# Reading a minibinder interface on a VapC ribonuclease

A tryptophan near the end of a helix marks this binding site, with leucines nearby and arginines and lysines around them. The target is a VapC toxin family PIN domain ribonuclease from Devosia, and the binder is a helical miniprotein of 69 residues.

Target sequence: MILADTSAWINHWRTPNLRFARMLANQQIVMHPFVVGELATGSLKERHKTLLGLRRMYTLRPVAHDDVLDLMEARGLFSRGVGYMDLHLLAAALANPPVRIMTDDRRFGLVVGEFGLLA

Starting binder: MEKFKFTEKEIKEMEKAFEKLIKEAPKERQKEYKKLAKVFMEDVKKGDGNKFGRLTPEDLVILLFNSEQ

Co-folded model of the target and the binder:
Amino acid sequence: MILADTSAWINHWRTPNLRFARMLANQQIVMHPFVVGELATGSLKERHKTLLGLRRMYTLRPVAHDDVLDLMEARGLFSRGVGYMDLHLLAAALANPPVRIMTDDRRFGLVVGEFGLLA
Amino acid sequence: MEKFKFTEKEIKEMEKAFEKLIKEAPKERQKEYKKLAKVFMEDVKKGDGNKFGRLTPEDLVILLFNSEQ
């Protein structure tokens, strides 16, 4: 199971790649509500149908806000160029073994890799 | 135990949807889209994937080729 972040979705749609296409065909990609929210702020072809499709994906449950803050402090995840939404995705993956994260963001990829969760 | 598998009718529907979508794509991208759709459909036809969600054939086509910001 692979959680693709917003950057991975946008880069695939901009420059389609075989790795992402094969994961999608095999239904290996899981979703997070915050990734749907971030994608929804952009321009989506067939917006209504696209959002329905994204919402039909297997979707991880968000980790509570305070638990994400606790993770950030316990693991020193501040001042590293990763955002609060990134840490929500990391927390969701940690709560759902064996989920791994796919991202095209370099800084977030380094953090995810430190947890052994980089796809 | 029930494996993930699209029907032959659903596969043909996906193939038709890809043909239309590729034809409507910018000419300079059509070769790339054909290649991706071919690889995607090869994997769909194998039926080796696990179904974790409720994605329809139309959903998969739209999610593969949604290109605008």

That tryptophan is target Trp13. The binder presents its second helix to the target's Pro16 to Asn26 stretch, and its third helix to Trp13 and the Lys49 to Met57 stretch. All structures and binding outcomes here are computed, not measured. Each mutant is made from the running best and compared with it, and every replacement is in the binder.

## Asp43Leu, Leu55His and Asn66Gln

Asp43, in the binder's second helix, forms a salt bridge with target Arg22 and a hydrogen bond with Asn26. In the loops, Leu55 lies against target Gly53, Arg56 and Met57, while Asn66 hydrogen-bonds to target Thr50 and the Lys45 backbone.

Predicted affinity decreases. Leu43 cannot make the polar contacts and His55 leaves target Gly53, whereas Gln66 keeps its bonds and reaches target Leu44. The first two replacements are therefore likelier causes.

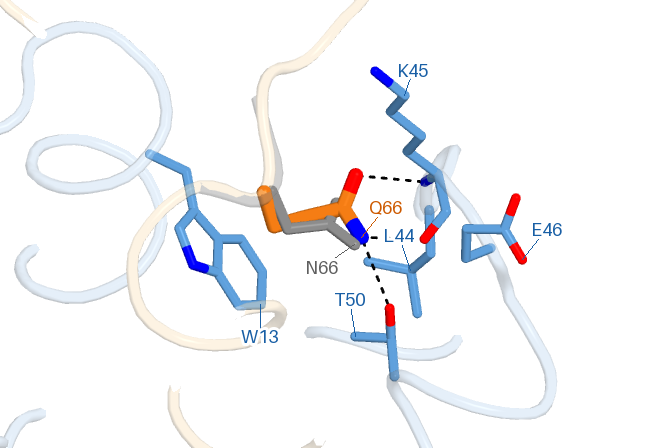
Asn66Gln, with the old side chain gray and the new one orange, beside target Trp13, Leu44, Lys45 and Thr50 in blue. These views use one predicted model apiece and draw its polar contacts as dashes; a bond that most other predictions lack is treated as absent in the text.

## Arg29Met and Leu36Trp

Both positions lie in the second helix. Arg29 donates a hydrogen bond to the backbone of target Arg14, and Leu36 covers target Pro16, Leu18 and Ala21.

The pair is computed to be unfavorable. Met29 finds no lasting contact, Trp36 loses target Pro16, and contacts farther along the helix disappear. The bulky indole may disturb how the helix sits.

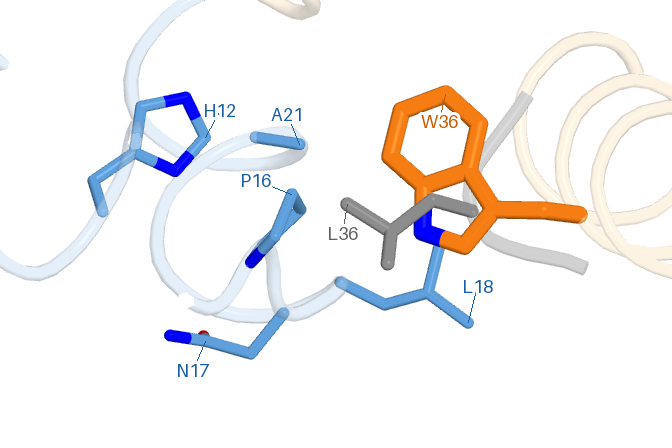
Leu36Trp beside target Pro16, Leu18 and Ala21.

## Gly49Ser and Glu68Gln

These loop residues only skim the surface, Gly49 at target Asn26 and Glu68 at target Ser43, Leu44 and Lys45.

The predicted effect is negative. Ser49 gains hydrogen bonds to target Asn26, and Gln68 just grazes target Ser43. The contacts do not explain the loss, a reminder that extra hydrogen bonds need not improve a design.

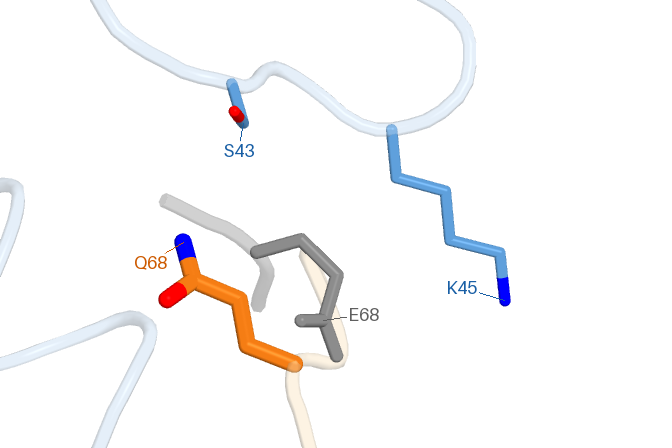
Glu68Gln near target Ser43 and Lys45.

## Phe52Gln and Arg54Asn

In the loop between the contacting helices, Phe52 rests on target Met1 and Tyr58. Arg54 shares a backbone hydrogen bond with target Arg56.

Predicted affinity increases, and this mutant becomes the running best. Gln52 lies against target Met1 and Gln27, bonding to the latter through its own backbone. Asn54 preserves the backbone bond while removing a positive charge near target Arg56. Either the new polar contact or reduced repulsion could be responsible.

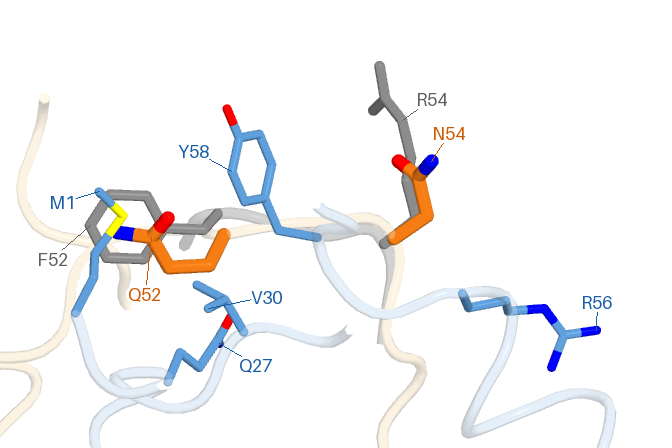
Phe52Gln and Arg54Asn with target Met1, Gln27, Arg56 and Tyr58.

## Asp43Glu, Asp48Phe and Leu64Ile

Asp43 links target Arg22 and Asn26, and loop residue Asp48 brushes that same asparagine. Leu64, in the third helix, contacts target Ala21 and Leu24, and its backbone bonds to target His12.

Predicted affinity is much lower. Glu43 keeps the salt bridge but loses the hydrogen bond, and Phe48 settles on target Ala25 and Asn26. Binder Ile64 and Phe40 both lose target Leu24, suggesting that the new contacts fail to offset looser hydrophobic packing.

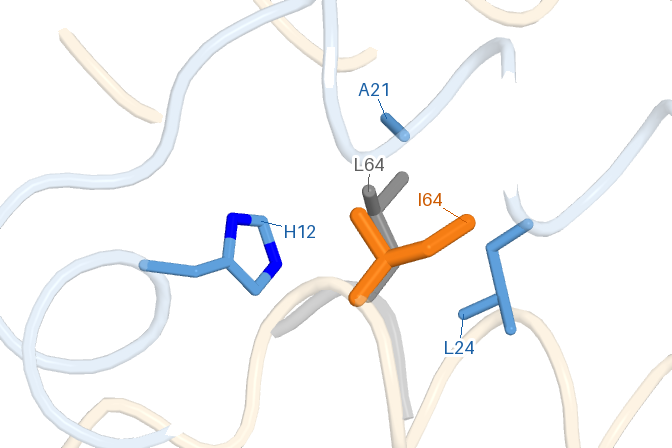
Leu64Ile facing target His12, Ala21 and Leu24.

## Asp43Pro and Gln52Met

Asp43 makes its polar contacts with target Arg22 and Asn26, while Gln52 engages target Met1 and Gln27.

The mutant is far inferior by the score. Pro43 touches target Ala25 and Asn26 but forms no salt bridge, and Met52 trades target Gln27 for Tyr58. Proline lacks the amide hydrogen used in helical bonding, so backbone strain may compound these losses.

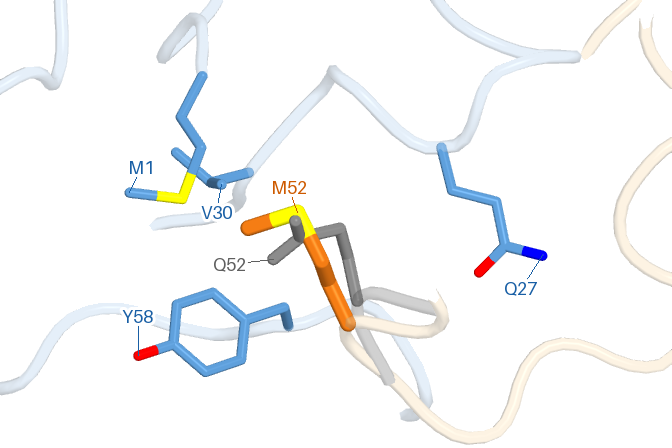
Gln52Met among target Met1, Gln27, Val30 and Tyr58.

## Asp48Arg, Glu58Lys and Leu64Ile

Asp48 sits at the edge of target Asn26. In the third helix, Glu58 pairs with target Lys49, and Leu64 meets target Ala21 and Leu24.

The predicted effect is strongly negative. The binder cannot be placed reliably, so its new contacts are unknown. Turning acidic residues basic against a positively charged surface plausibly causes repulsion, though Ile64 may also contribute.

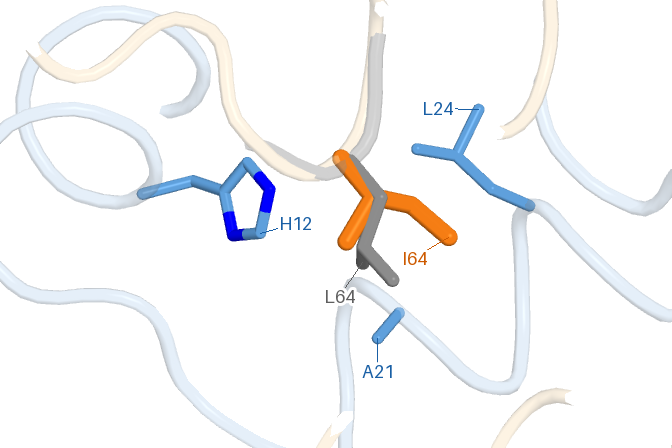
Leu64Ile with target His12, Ala21 and Leu24.

## Arg29Leu, Gly49Asn and Leu63Tyr

Arg29 bonds to the target's Arg14 backbone, and Gly49 lies near target Asn26. Leu63, in the third helix, nestles against target Gly53, Leu54 and Met57, with its backbone bonded to target Trp13.

Predicted affinity decreases sharply, and no dependable bound arrangement emerges. Tyrosine may be too large and polar for the space around position 63, although its effect is not isolated.

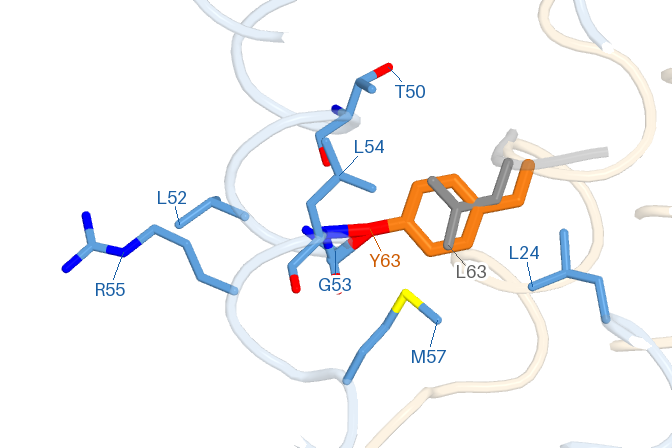
Leu63Tyr with target Leu24, Gly53, Leu54 and Met57.

## Leu36Ala, Asn50Leu and Asn66Gln

Leu36 covers target Pro16 through Leu18, plus Ala21. Loop residue Asn50 scarcely reaches target Asn26 and Gln27, and Asn66 engages target Trp13, Lys45 and Thr50.

This combination is computed to be favorable, and all three replacements are carried forward. Ala36 makes only faint contact, but binder Lys35 now meets target Leu18. Leu50 forms a main-chain hydrogen bond with the target's Asn26 backbone, and Gln66 adds target Leu44. Since Gln66 also appeared in an inferior mutant, it does not ensure a gain; better seating of the helix or loop may matter.

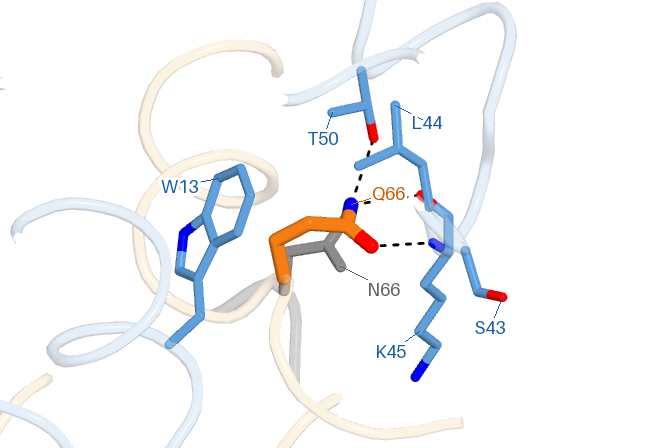
Asn66Gln beside target Trp13, Leu44, Lys45 and Thr50.

## Glu42Met, Gln52Met and Leu64Tyr

Glu42, in the second helix, lightly contacts target Arg22. Gln52 holds target Met1 and Gln27, and Leu64 rests on target Ala21 and Leu24.

Predicted affinity is far lower. Met42 has no stable partner, and Met52 leaves target Gln27 for Gln28, Val30 and Tyr58. Tyr64 adds packing against target His12, yet the second helix loses contacts with target Leu18, Arg22 and Asn26. The larger ring may wedge that helix away.

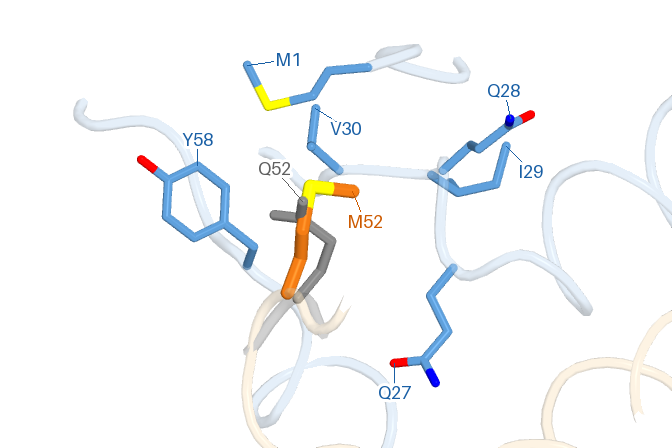
Gln52Met with target Met1, Gln27, Gln28, Val30 and Tyr58.

## Arg29Trp, Gln52Arg and Gln69Val

Arg29 hydrogen-bonds to target Arg14, and Gln52 to target Gln27. The binder's terminal Gln69 has no consistent contact.

The set is computed to be strongly unfavorable. Trp29 is disengaged, Arg52 retains only target Met1, and Val69 grazes target Ser43. The second helix also loses packing on target Pro16 and Leu18, so the cost probably spans both helix and loop.

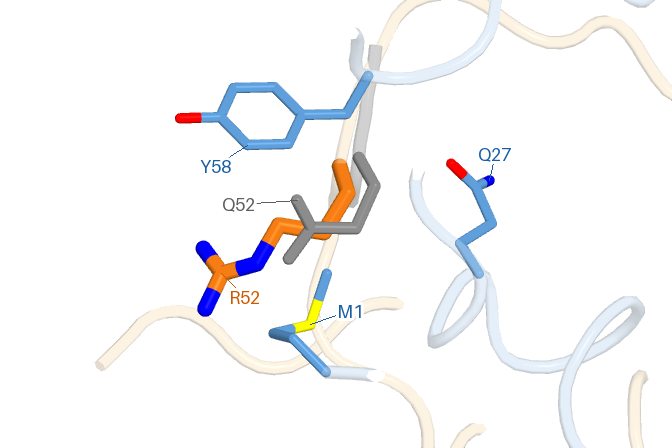
Gln52Arg near target Met1, Gln27 and Tyr58.

## Asp43Gly, Leu50Ala and Gln52Tyr

Asp43 bridges target Arg22 and Asn26, while the backbones of Leu50 and Gln52 bond to target Asn26 and Gln27, respectively.

Predicted affinity is lower. Gly43 and Ala50 make only glancing contacts, and Tyr52 lies on target Met1 and Tyr58, as the original phenylalanine did. Loss of this polar network is a reasonable explanation.

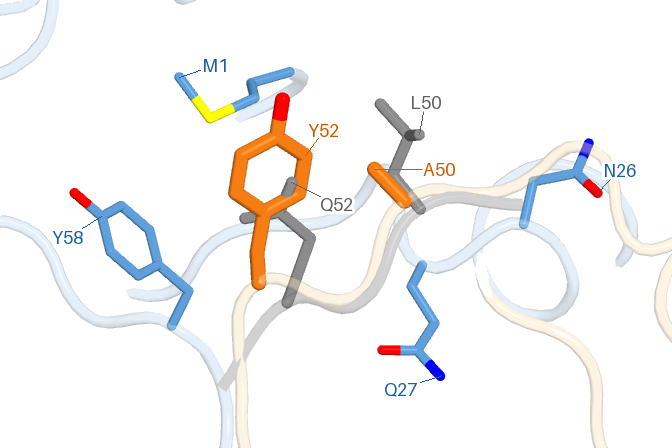
Gln52Tyr and Leu50Ala with target Met1, Asn26, Gln27 and Tyr58.

## Leu50Met, Gln52Glu and Glu68Lys

Leu50 and Gln52 tie the loop to target Asn26 and Gln27. Glu68, in the binder's tail, has no regular partner at this stage.

By the score, the mutant is inferior. Met50 keeps the backbone bond and adds target Met1 and Gln28, while Lys68 stays free. Glu52 exchanges target Gln27 for Tyr58 despite resembling glutamine in shape, which hints that the neutral amide matters.

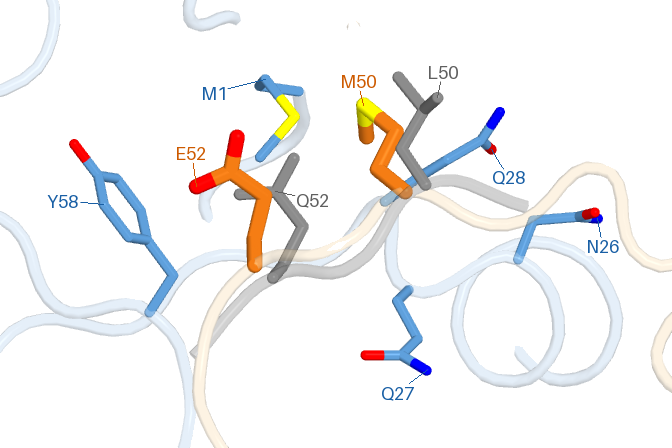
Gln52Glu and Leu50Met with target Met1, Asn26, Gln27, Gln28 and Tyr58.

## Arg29Met, Ser67Gln and Glu68Asp

Arg29 supplies its bond to the target's Arg14 backbone, whereas tail residues Ser67 and Glu68 make no lasting contact.

Predicted affinity is essentially unchanged, and the running best stays. Met29 rests on target Pro16, and Asp68 meets target Lys45, which Gln67 also brushes. The arginine's hydrogen bond seems dispensable here, perhaps because new packing compensates.

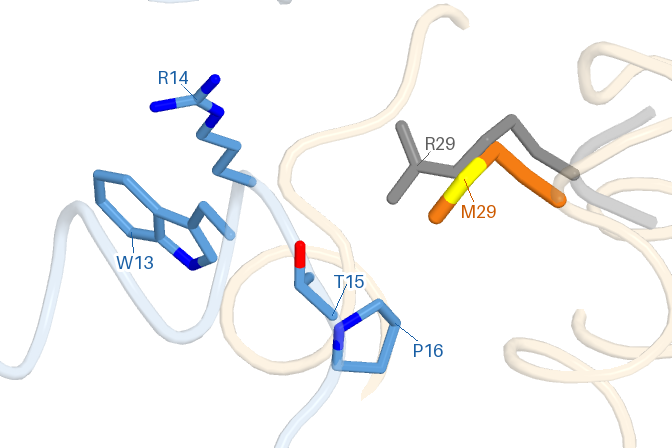
Arg29Met beside target Trp13, Arg14 and Pro16.

## Ala36Met, Val39Gly and Leu63Asn

In the second helix, Ala36 skims target Pro16, Leu18 and Ala21, and Val39 contacts target Leu18 and Arg22. Leu63 sits against target Gly53, Leu54 and Met57.

There is a large decrease in predicted affinity, and the complex is too uncertain to yield contacts. Asparagine probably suits the nonpolar patch poorly, while glycine may destabilize the helix.

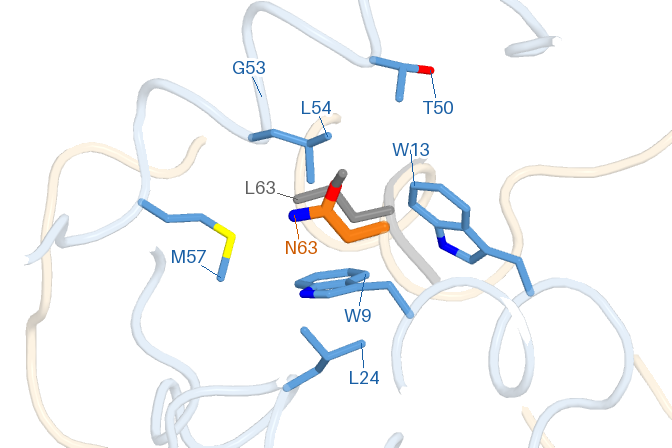
Leu63Asn with target Trp9, Trp13, Leu24, Leu54 and Met57.

## Asp48Thr, Leu60Phe and Leu63Lys

Asp48 borders target Asn26. In the third helix, Leu60 touches target Leu24, and Leu63 occupies the patch around target Leu54.

The predicted effect is markedly negative, again without a trustworthy bound structure. Burying a lysine charge is generally costly and phenylalanine may crowd its neighbors, but their contributions cannot be separated.

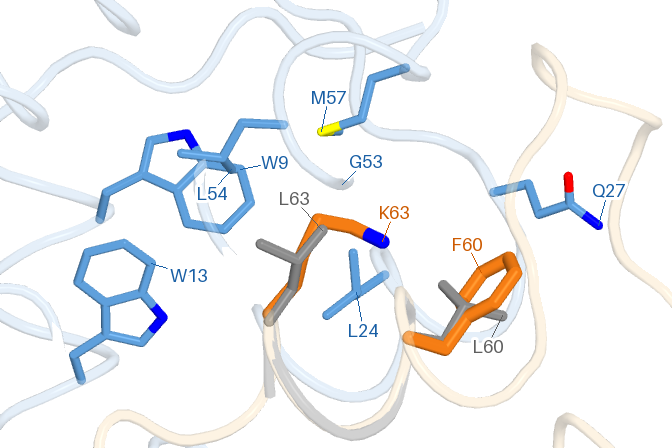
Leu63Lys and Leu60Phe with target Trp13, Leu24, Leu54 and Met57.

## Glu32Ala, Val39Ala and Leu63Ile

Glu32, in the second helix, lies against target Pro16, and Val39 against target Leu18 and Arg22. Leu63 contacts target Gly53, Leu54 and Met57.

Predicted affinity is higher, making this the running best. Ala32 keeps target Pro16, and Ala39 keeps target Arg22. Ile63 exchanges target Met57 for Leu24 and retains its backbone bond to target Trp13. Binder Phe40 and Phe65 gain target Ala21 and Pro16, respectively. Small, helix-favoring alanines and a reshaped aliphatic side chain may together allow a closer fit.

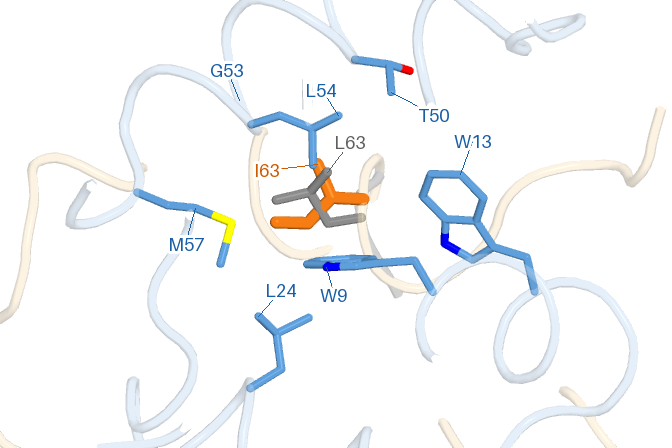
Leu63Ile among target Trp13, Leu24, Gly53, Leu54 and Met57.

## Asp43Ser, Glu68Val and Gln69Asp

Asp43 still engages target Arg22 and Asn26. Glu68 now lies against target Trp13 and Arg14, bonding to the latter's backbone, while binder Gln69 is free.

The predicted effect is about neutral, and the replacements are not kept. Ser43 makes only faint contacts, Val68 retains the packing without the bond, and Asp69 stays unengaged. The salt bridge at position 43 thus appears nonessential here, which cautions against blaming earlier losses on it alone.

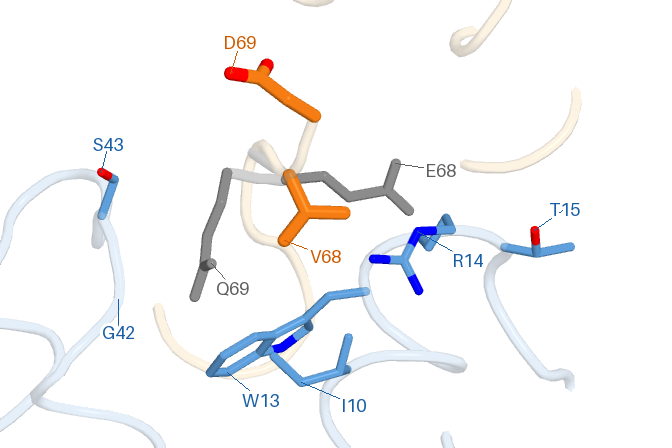
Glu68Val and Gln69Asp near target Trp13, Arg14 and Ser43.

## Tyr33His, Asp48Asn and Glu68Val

Tyr33, in the second helix, rests on target Pro16. Asp48 grazes target Asn26, and Glu68 contacts target Trp13 and Arg14.

Predicted affinity decreases. His33 and Asn48 keep similar contacts, but Val68 holds only target Trp13. Because Val68 also occurred in a neutral mutant, the smaller ring or the net loss of negative charge may be responsible; the contacts do not settle it.

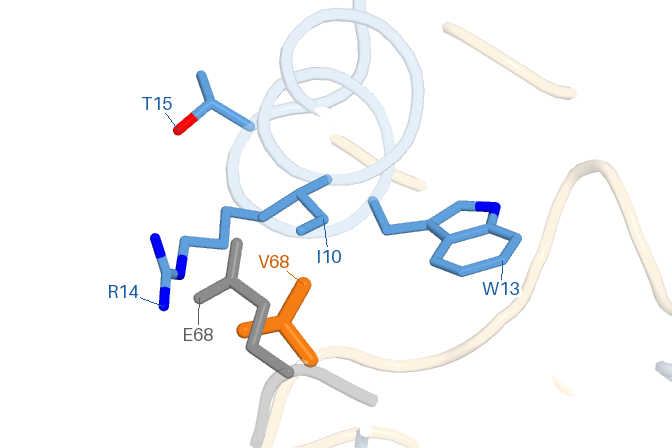
Glu68Val beside target Ile10, Trp13 and Arg14.

## The resulting design and the target's preferences

The overall best is the Glu32Ala, Val39Ala and Leu63Ile mutant, which also inherits Phe52Gln, Arg54Asn, Leu36Ala, Asn50Leu and Asn66Gln. Its predicted affinity is far higher than that of the starting binder, and its interface is modelled with confidence.

Final binder: MEKFKFTEKEIKEMEKAFEKLIKEAPKERQKAYKKAAKAFMEDVKKGDGLKQGNLTPEDLVIILFQSEQ

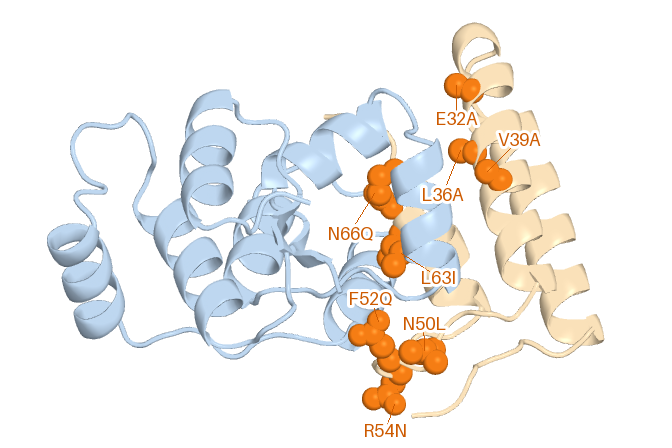
The whole final complex, with the target pale blue, the binder pale orange and the side chains that differ from the start as orange spheres.

The predictions favor a hydrophobic center in which binder Phe40, Leu60, Ile63 and Leu64 gather around target Leu24. They favor isoleucine or leucine at position 63 and leucine at 64, with alanines at 32, 36 and 39 along the second helix. Because replacements came in groups, these preferences are inferences.

Around that center, the predictions favor polar contacts: binder Gln52 with target Gln27, the Asn54 backbone with target Arg56, and an amide at 66 with target Lys45 and Thr50. Acidic binder residues at 42, 43, 58 and 59 complement target Arg22, Lys49 and Arg56, although serine at 43 is tolerated in one combination.

The same predictions argue against polar, charged or aromatic residues at 63, bulky rings at 36, 60 or 64, proline or glycine in the second helix, replacing Gln52, and adding positive charge opposite the target's basic rim.